The target was subunit F of the A-type ATP synthase from Methanococcus aeolicus: MKIAVVGDLDMTMGFRLAGLEDVYEVKNAEDALNTIRELDNRADIGLIITTERLGEEIRDSISNLKKFIVEIPDKNGAIVREHDPVKTLVRKAVGVELK

The starting design was a 68-residue, three-helix minibinder: QELEDLAEDFISLLSSSSSSPEFKARLEKLRDEFREEYGEASASESPEEQREITKKYIQQAAELALSQ

Predicted starting complex, target first:
Amino acid sequence: MKIAVVGDLDMTMGFRLAGLEDVYEVKNAEDALNTIRELDNRADIGLIITTERLGEEIRDSISNLKKFIVEIPDKNGAIVREHDPVKTLVRKAVGVELK
Amino acid sequence: QELEDLAEDFISLLSSSSSSPEFKARLEKLRDEFREEYGEASASESPEEQREITKKYIQQAAELALSQ
């Protein structure tokens, strides 16, 4: 039983270097969905890793799949030194996030 | 179960592919925590909790690997 990875270049390169064999680079949400659907039909795949960004875009389409999908943040999200205090204050002041 | 084996195998794969003692030590901590939480869920015979714990630790190991 194997773990498959579906993500952008940085994510897929990192996992391929870590030794995973079933690593698939995709350029957009449509490619990701097609790839994940194919992986869901493979008996040798037990779990699928993707990004939070891709998962958000295709969530309704993958809710019916059989295999577990794990979403992880991409590398760009790891550089945040502090929370954004301006956004936090605005939320408190209005009580609801305005769109 | 097969999901438990996936988490153990994934952590072992990540550990064996790195020469960083700090990274290996962090993975061992995750493995120990996984075994503890998974063991508690197994004692409670909660398959849903077992699955969620397994997903949690695979996610944490993956995040750790990408931070290197």

The site was a largely hydrophobic surface formed by target strand residues Ile3, Leu47, Ile49, Phe68, Val70 and Ile72, helical residues Met11, Phe15 and Ala18, and loop residue Leu20. The binder covered it with helices 1 and 3. All structures and outcomes were computed rather than measured, with each change judged by its predicted effect on the interface. Every mutant was built on, and compared with, the running best, initially the starting design.

The first mutant, R35E, reversed the charge of a helix 2 residue that had no lasting contact with the target. It ranked about the same and was set aside. Glu35 also stayed out of the interface, which probably explained the indifference to charge.

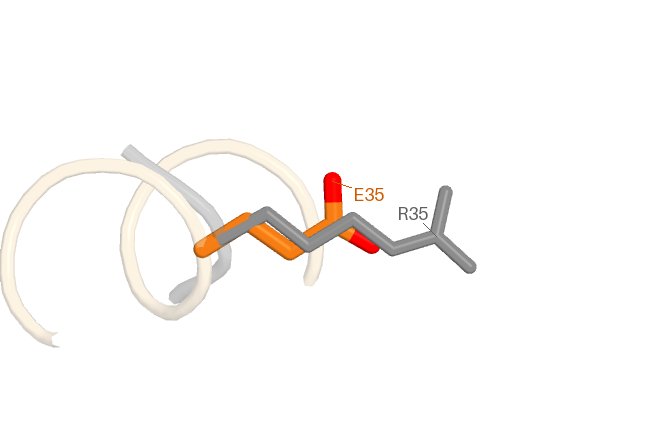
R35E is shown with the old side chain gray and the new one orange; target residues, blue in close-ups, are too distant to appear here. These views use one predicted model apiece and draw its polar contacts as dashes; a bond that most other predictions lack is treated as absent in the text.

F10E replaced a helix 1 ring that nestled among target Ile3, Phe15, Leu20 and Ile49. The mutant ranked worse and was discarded. It could not be placed reliably on the target, plausibly because burying a carboxylate among nonpolar side chains strips it of water without supplying a partner.

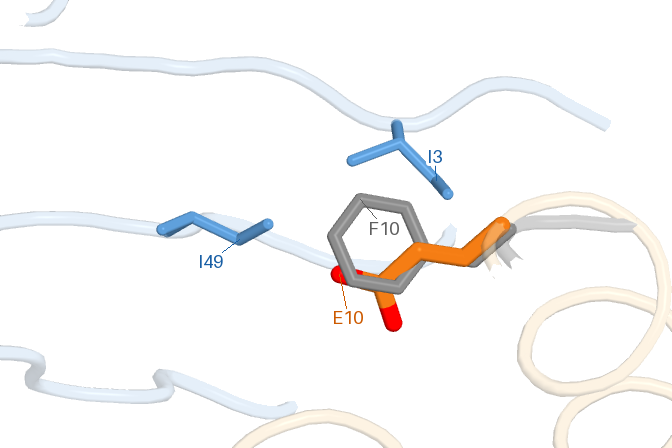
F10E is shown with target Ile3 and Ile49, the old binder superimposed on the new pose.

A62S added a hydroxyl to a helix 3 residue lying against target Phe15 and Ile72. The replacement was predicted to be harmless but was not kept. Ser62 touched Ile72 and no longer Phe15, suggesting that a small side chain could afford some polarity here.

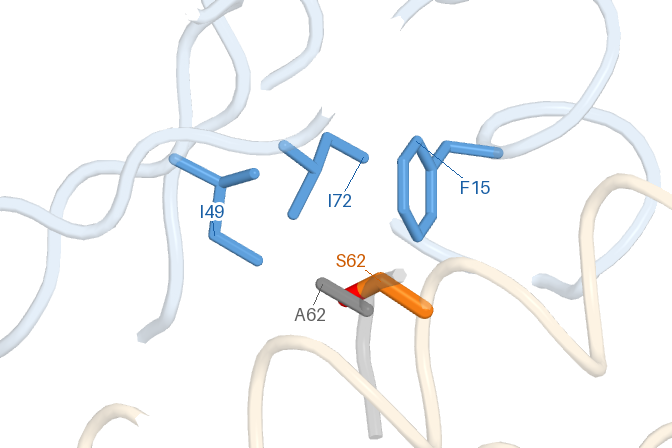
A62S is shown with target Phe15, Ile49 and Ile72.

F10G removed the side chain that contacted target Ile3, Phe15, Leu20 and Ile49. This mutant underperformed in silico and was dropped, its placement again uncertain. Since glycine adds no charge, the simplest explanation for both results at position 10 was loss of the ring's hydrophobic packing, although glycine may also have loosened the helix.

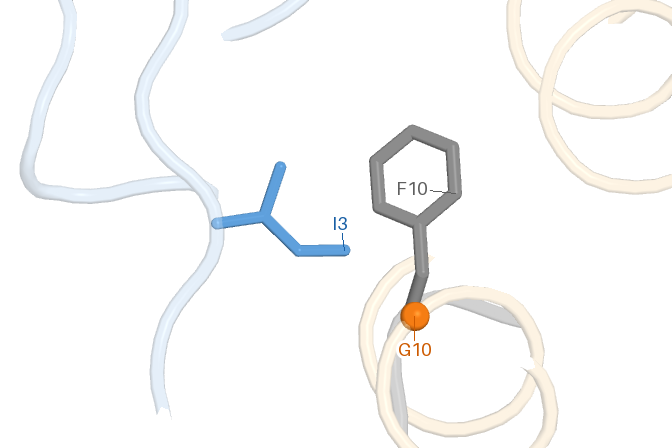
F10G is shown with target Ile3, the old binder superimposed on the new pose.

K56R and A65Y together changed helix 3 residues that made no consistent target contact. The mutant ranked far better and became the running best. The binder shifted, and Tyr65 lay against target Gly14, Phe15 and Ala18, hydrogen bonding to the backbones of Gly14 and Ala18. Binder Leu14 also reached target Phe15, while Arg56 remained unengaged. Fuller coverage around Phe15 was the likely benefit, though neither replacement was tested alone.

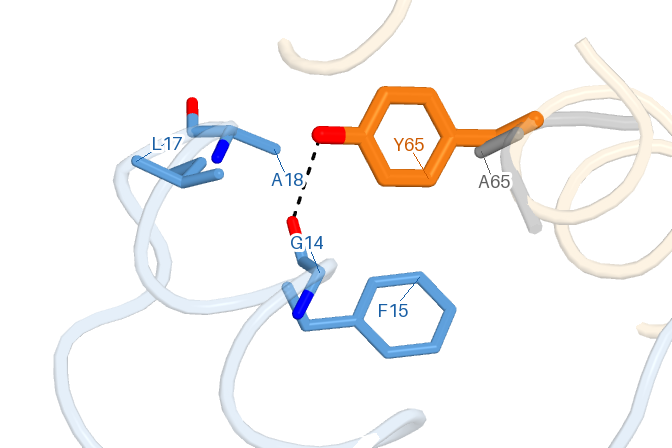
A65Y is shown with target Gly14, Phe15, Leu17 and Ala18.

Q59R altered a helix 3 glutamine that rested on target Val70 and Ile72 and hydrogen bonded to the backbone of target Glu71. The replacement was expected to enhance affinity and was carried forward. Arg59 preserved those interactions and added a salt bridge to target Glu52. Arginine probably suited the spot because its aliphatic stem could cover the strand while its charged tip reached the acid.

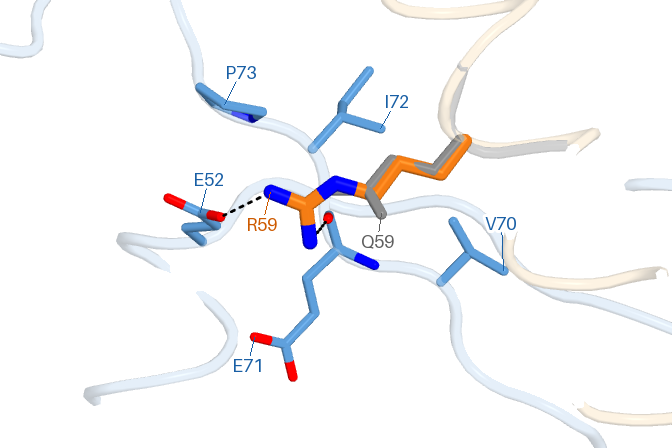
Q59R is shown with target Glu52, Val70, Glu71, Ile72 and Pro73.

Y38F took the hydroxyl from a helix 2 tyrosine outside the interface. The ranking hardly moved, and tyrosine was retained. Phe38 did not engage the target either, so the hydroxyl appeared to matter little.

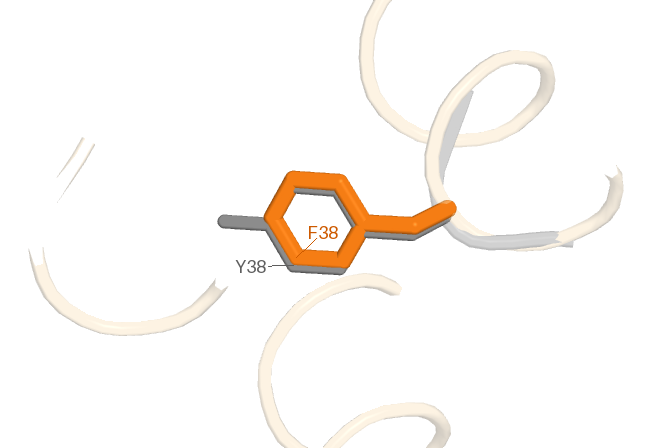
Y38F is shown with no target residue near enough to draw.

The next mutant combined E37F in helix 2 with E49L and E63Q in helix 3. Of these glutamates, only Glu63 had regularly touched the target, at Ile72 and Pro73. The predicted effect was slightly positive, and the mutant became the running best. Gln63 kept the old contacts, while Phe37 met target Val90 and Leu49 met target Leu89 and Val90. Binder Glu52 and Ile53 joined this patch, and binder Arg56 formed a salt bridge with target Asp84. Exchanging acids for hydrophobic residues seemed to extend the interface onto the target's C-terminal helix, but the individual contributions could not be separated.

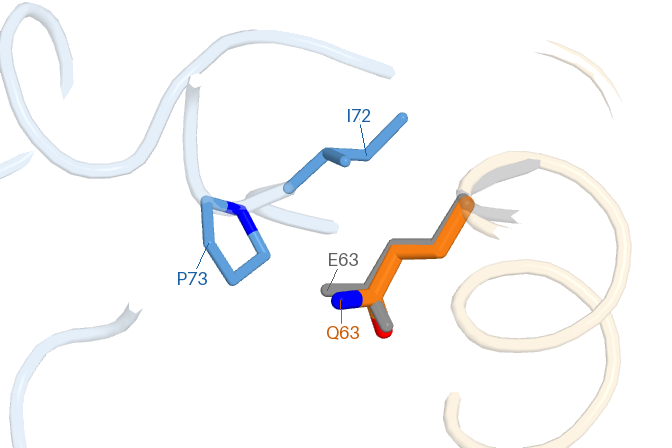
E63Q is shown with target Ile72 and Pro73, the old binder superimposed on the new pose.

S17N enlarged a helix 1 serine that sat against target Ala18. The mutant ranked slightly worse and was not kept. Asn17 held that contact and hydrogen bonded to the Ala18 backbone, but binder Phe37 lost target Val90, and binder Leu49 and Glu52 lost target Leu89. The larger residue may have gained a local bond at the expense of distant packing.

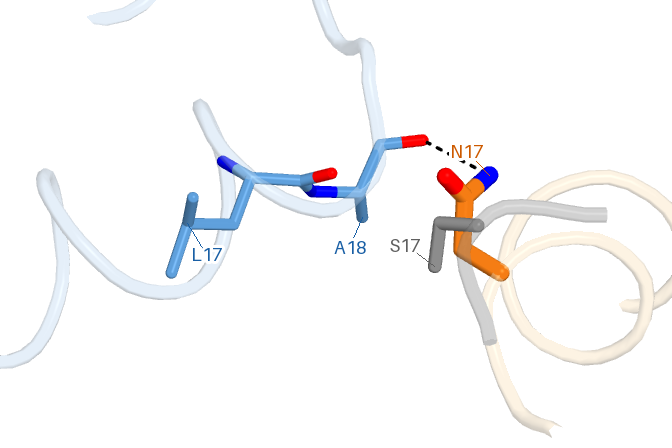
S17N is shown with target Leu17 and Ala18.

E40V was paired with Y65T. Glu40, in helix 2, had only grazed target Val90 and Val94, whereas Tyr65 covered target Gly14, Phe15 and Ala18. No appreciable change was predicted, and the running best stood. Thr65 retained only Phe15, and Val40 reached target Leu98. Either a smaller residue touching Phe15 sufficed, or the new valine contact offset a loss.

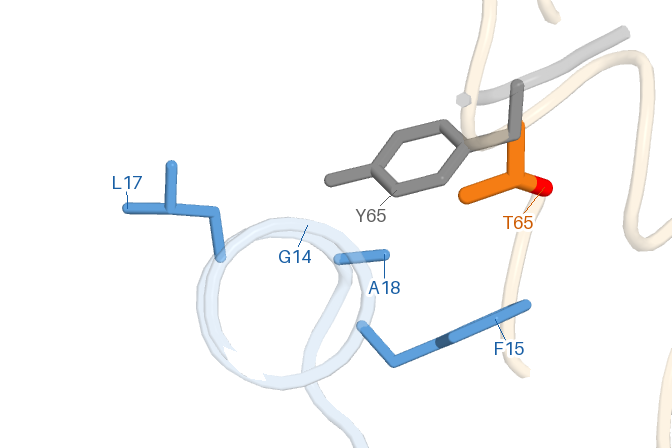
Y65T is shown with target Gly14, Phe15, Leu17 and Ala18.

S44A changed a helix 2 serine in marginal contact with target Ala93 and Glu97. The replacement was predicted to be harmful and was rejected. Ala44 had no persistent target partner, binder Phe37 moved from target Val90 to Val94 and Val96, and binder Leu49 lost target Leu89. The serine's own faint contacts did not readily explain the result.

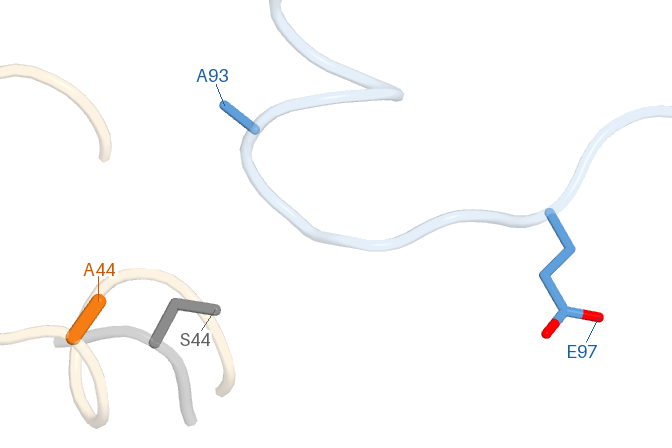
S44A is shown with target Ala93 and Glu97.

R51K and Y65F were conservative replacements in helix 3, where Arg51 leaned on target Phe68 and Tyr65 hydrogen bonded to target Gly14 and Ala18. The mutant ranked about level with the running best and was not adopted. Lys51 still met Phe68, and Phe65 covered Gly14, Phe15 and Ala18 of the target without the hydrogen bonds. Packing therefore seemed more important at position 65 than the hydroxyl.

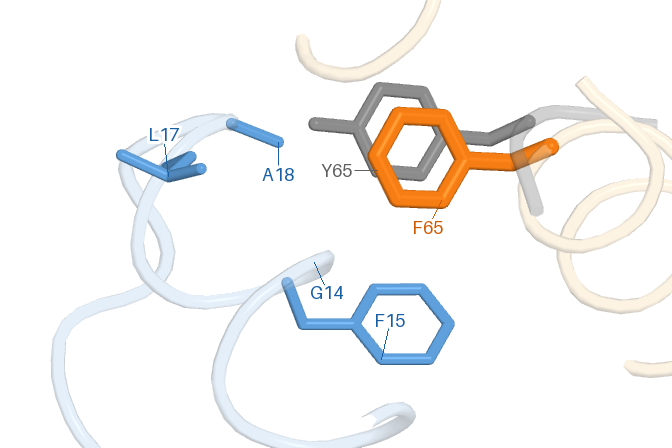
Y65F is shown with target Gly14, Phe15, Leu17 and Ala18.

Another helix 3 mutant carried E52Y, R59N and L66M. Binder Glu52 had touched target Leu89, Arg59 had paired with target Glu52, and Leu66 had rested on target Met11 and Phe15. The combination was expected to reduce affinity and was discarded. Tyr52 added target Val86, Met66 kept the leucine's partners, and Asn59 still contacted the target strand. However, the salt bridge from position 59 disappeared, as did that from binder Arg56 to target Asp84. These losses may have outweighed the added packing, though no single replacement could be blamed.

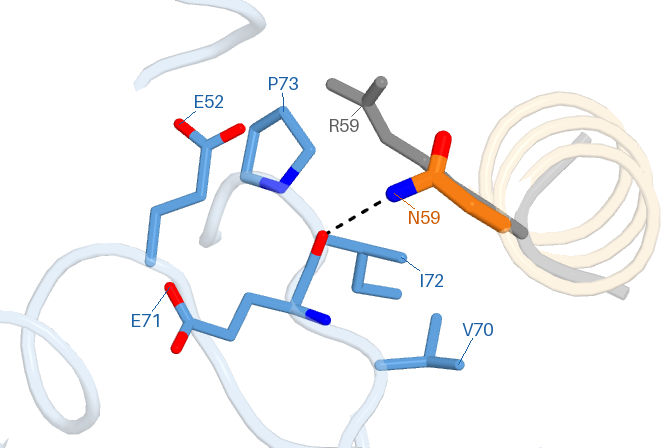
R59N is shown with target Glu52, Val70, Glu71, Ile72 and Pro73.

Q63S shortened the helix 3 residue lying on target Ile72 and Pro73. Its predicted effect was neutral, so glutamine stayed. Ser63 only brushed those residues, which suggested that packing from this position contributed little.

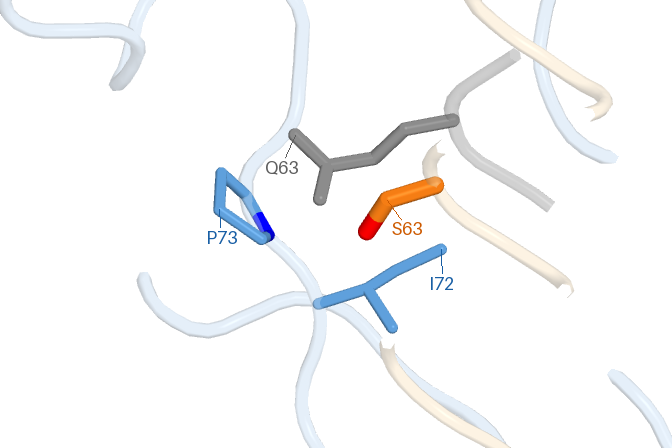
Q63S is shown with target Ile72 and Pro73.

E52K, Y65F and L66M were then combined. Binder Glu52 had contacted target Leu89, while Tyr65 and Leu66 covered the target helix bearing Met11 and Phe15. The mutant underperformed slightly in silico and was set aside. Phe65 and Met66 maintained the packing, but Lys52 found no stable partner, and the binder shifted so that its Leu49 left target Leu89 and Val90. The charge reversal was a plausible cause, although it was not isolated.

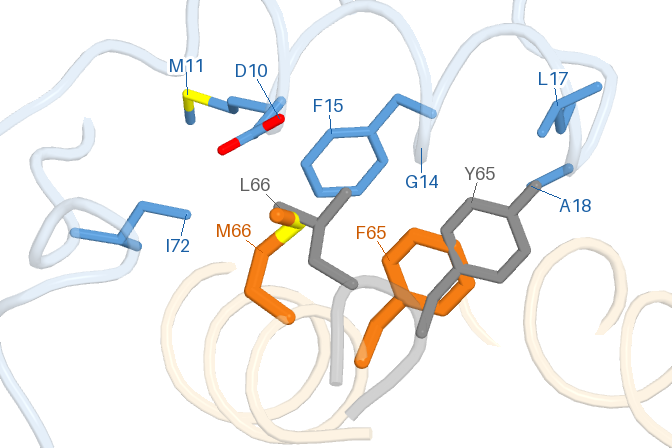
Y65F and L66M are shown with target Asp10, Met11, Gly14, Phe15, Leu17, Ala18 and Ile72.

S17N was tried with Q63E, changing the serine beside target Ala18 and the glutamine on target Ile72 and Pro73. The predicted effect was negative, and neither was kept. Asn17 hydrogen bonded to the backbone of target Leu17, and Glu63 gained target Ala78 and a salt bridge to target Arg81. Meanwhile, binder Leu49 lost target Val90 and binder Arg56 lost its bridge to target Asp84. As with S17N alone, new polar contacts apparently failed to repay losses around the C-terminal helix.

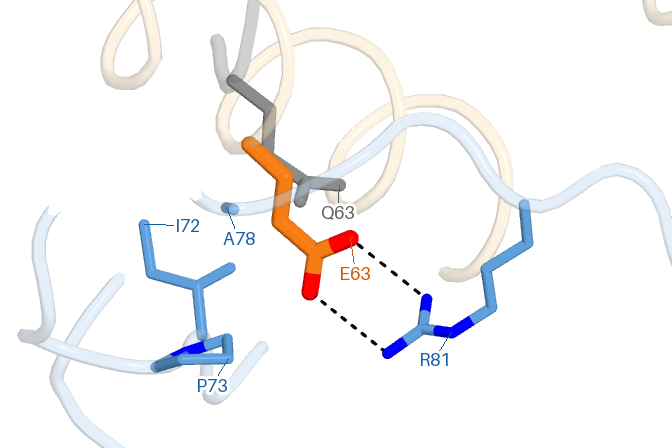
Q63E is shown with target Ile72, Pro73, Ala78 and Arg81.

S17I was combined with R56F. Ser17 had adjoined target Ala18, and Arg56 had paired with target Asp84 while lying against target Val86. The mutant ranked worse and was dropped. Ile17 still touched Ala18, and Phe56 contacted Asp84 and Val86 but could form no salt bridge. An uncompensated acid beside the ring, extra bulk at position 17, or both may have been responsible.

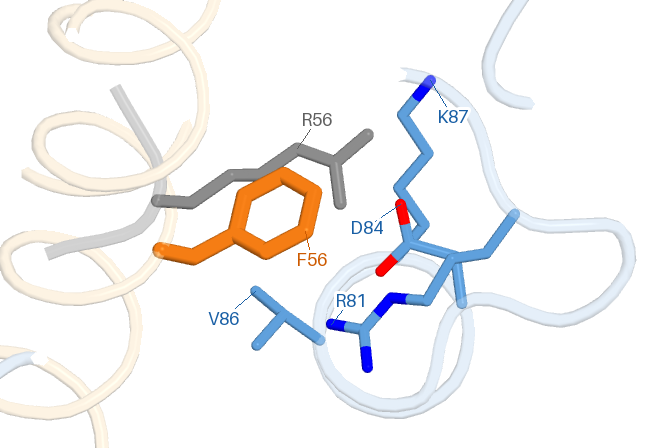
R56F is shown with target Arg81, Asp84, Val86 and Lys87.

E40V, E52V and R59L exchanged charged residues for aliphatic ones. Binder Glu40 had skimmed target Val90 and Val94, binder Glu52 had touched target Leu89, and Arg59 had engaged target Glu52, Val70, Glu71 and Pro73. Predicted affinity was essentially unchanged, and the running best was retained. Val40 met target Ala93 and Val94, Val52 met target Val86, and Leu59 lay on target Val70 and Ile72. The arginine's polar bonds were thus dispensable in this combination, perhaps because hydrophobic packing compensated.

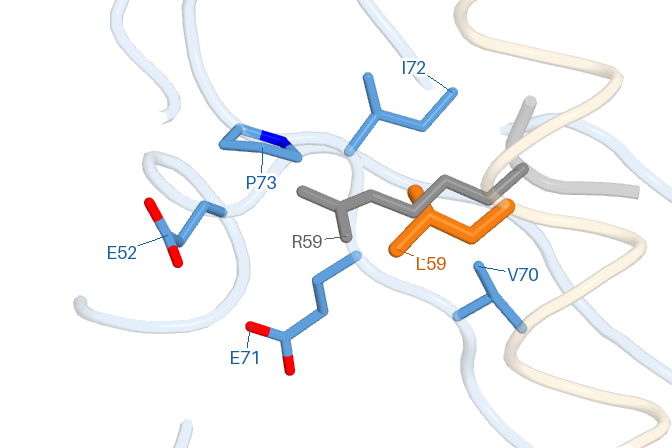
R59L is shown with target Glu52, Val70, Glu71, Ile72 and Pro73.

The best design overall carried E37F, E49L, K56R, Q59R, E63Q and A65Y. It ranked far better than the starting design, and its interface was predicted with confidence.

Its sequence was: QELEDLAEDFISLLSSSSSSPEFKARLEKLRDEFREFYGEASASESPELQREITKRYIRQAAQLYLSQ

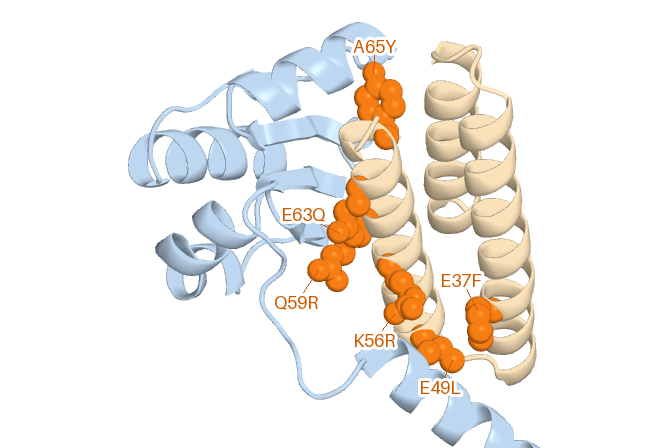
The final complex is shown with the target pale blue, the binder pale orange and the side chains that differ from the start as orange spheres.

For this target, the predictions favored a hydrophobic center built on binder Phe10, where both glutamate and glycine were harmful. Binder Leu6, Ile58, Ala62 and Leu66 completed the modelled packing. They also favored a residue at position 65 able to reach target Phe15: tyrosine accompanied the largest gain, although phenylalanine and threonine were tolerated alongside other replacements. Arginine was preferred to glutamine at position 59, near target Glu52, with leucine acceptable in one combination. Position 63 tolerated a small polar residue.

More tentatively, the predictions favored hydrophobic residues at binder positions 37 and 49, facing the target's C-terminal helix, and arginine at 56 opposite target Asp84. They argued against enlarging binder Ser17, replacing binder Ser44 with alanine, or gaining polar bonds at the rim at the cost of established packing.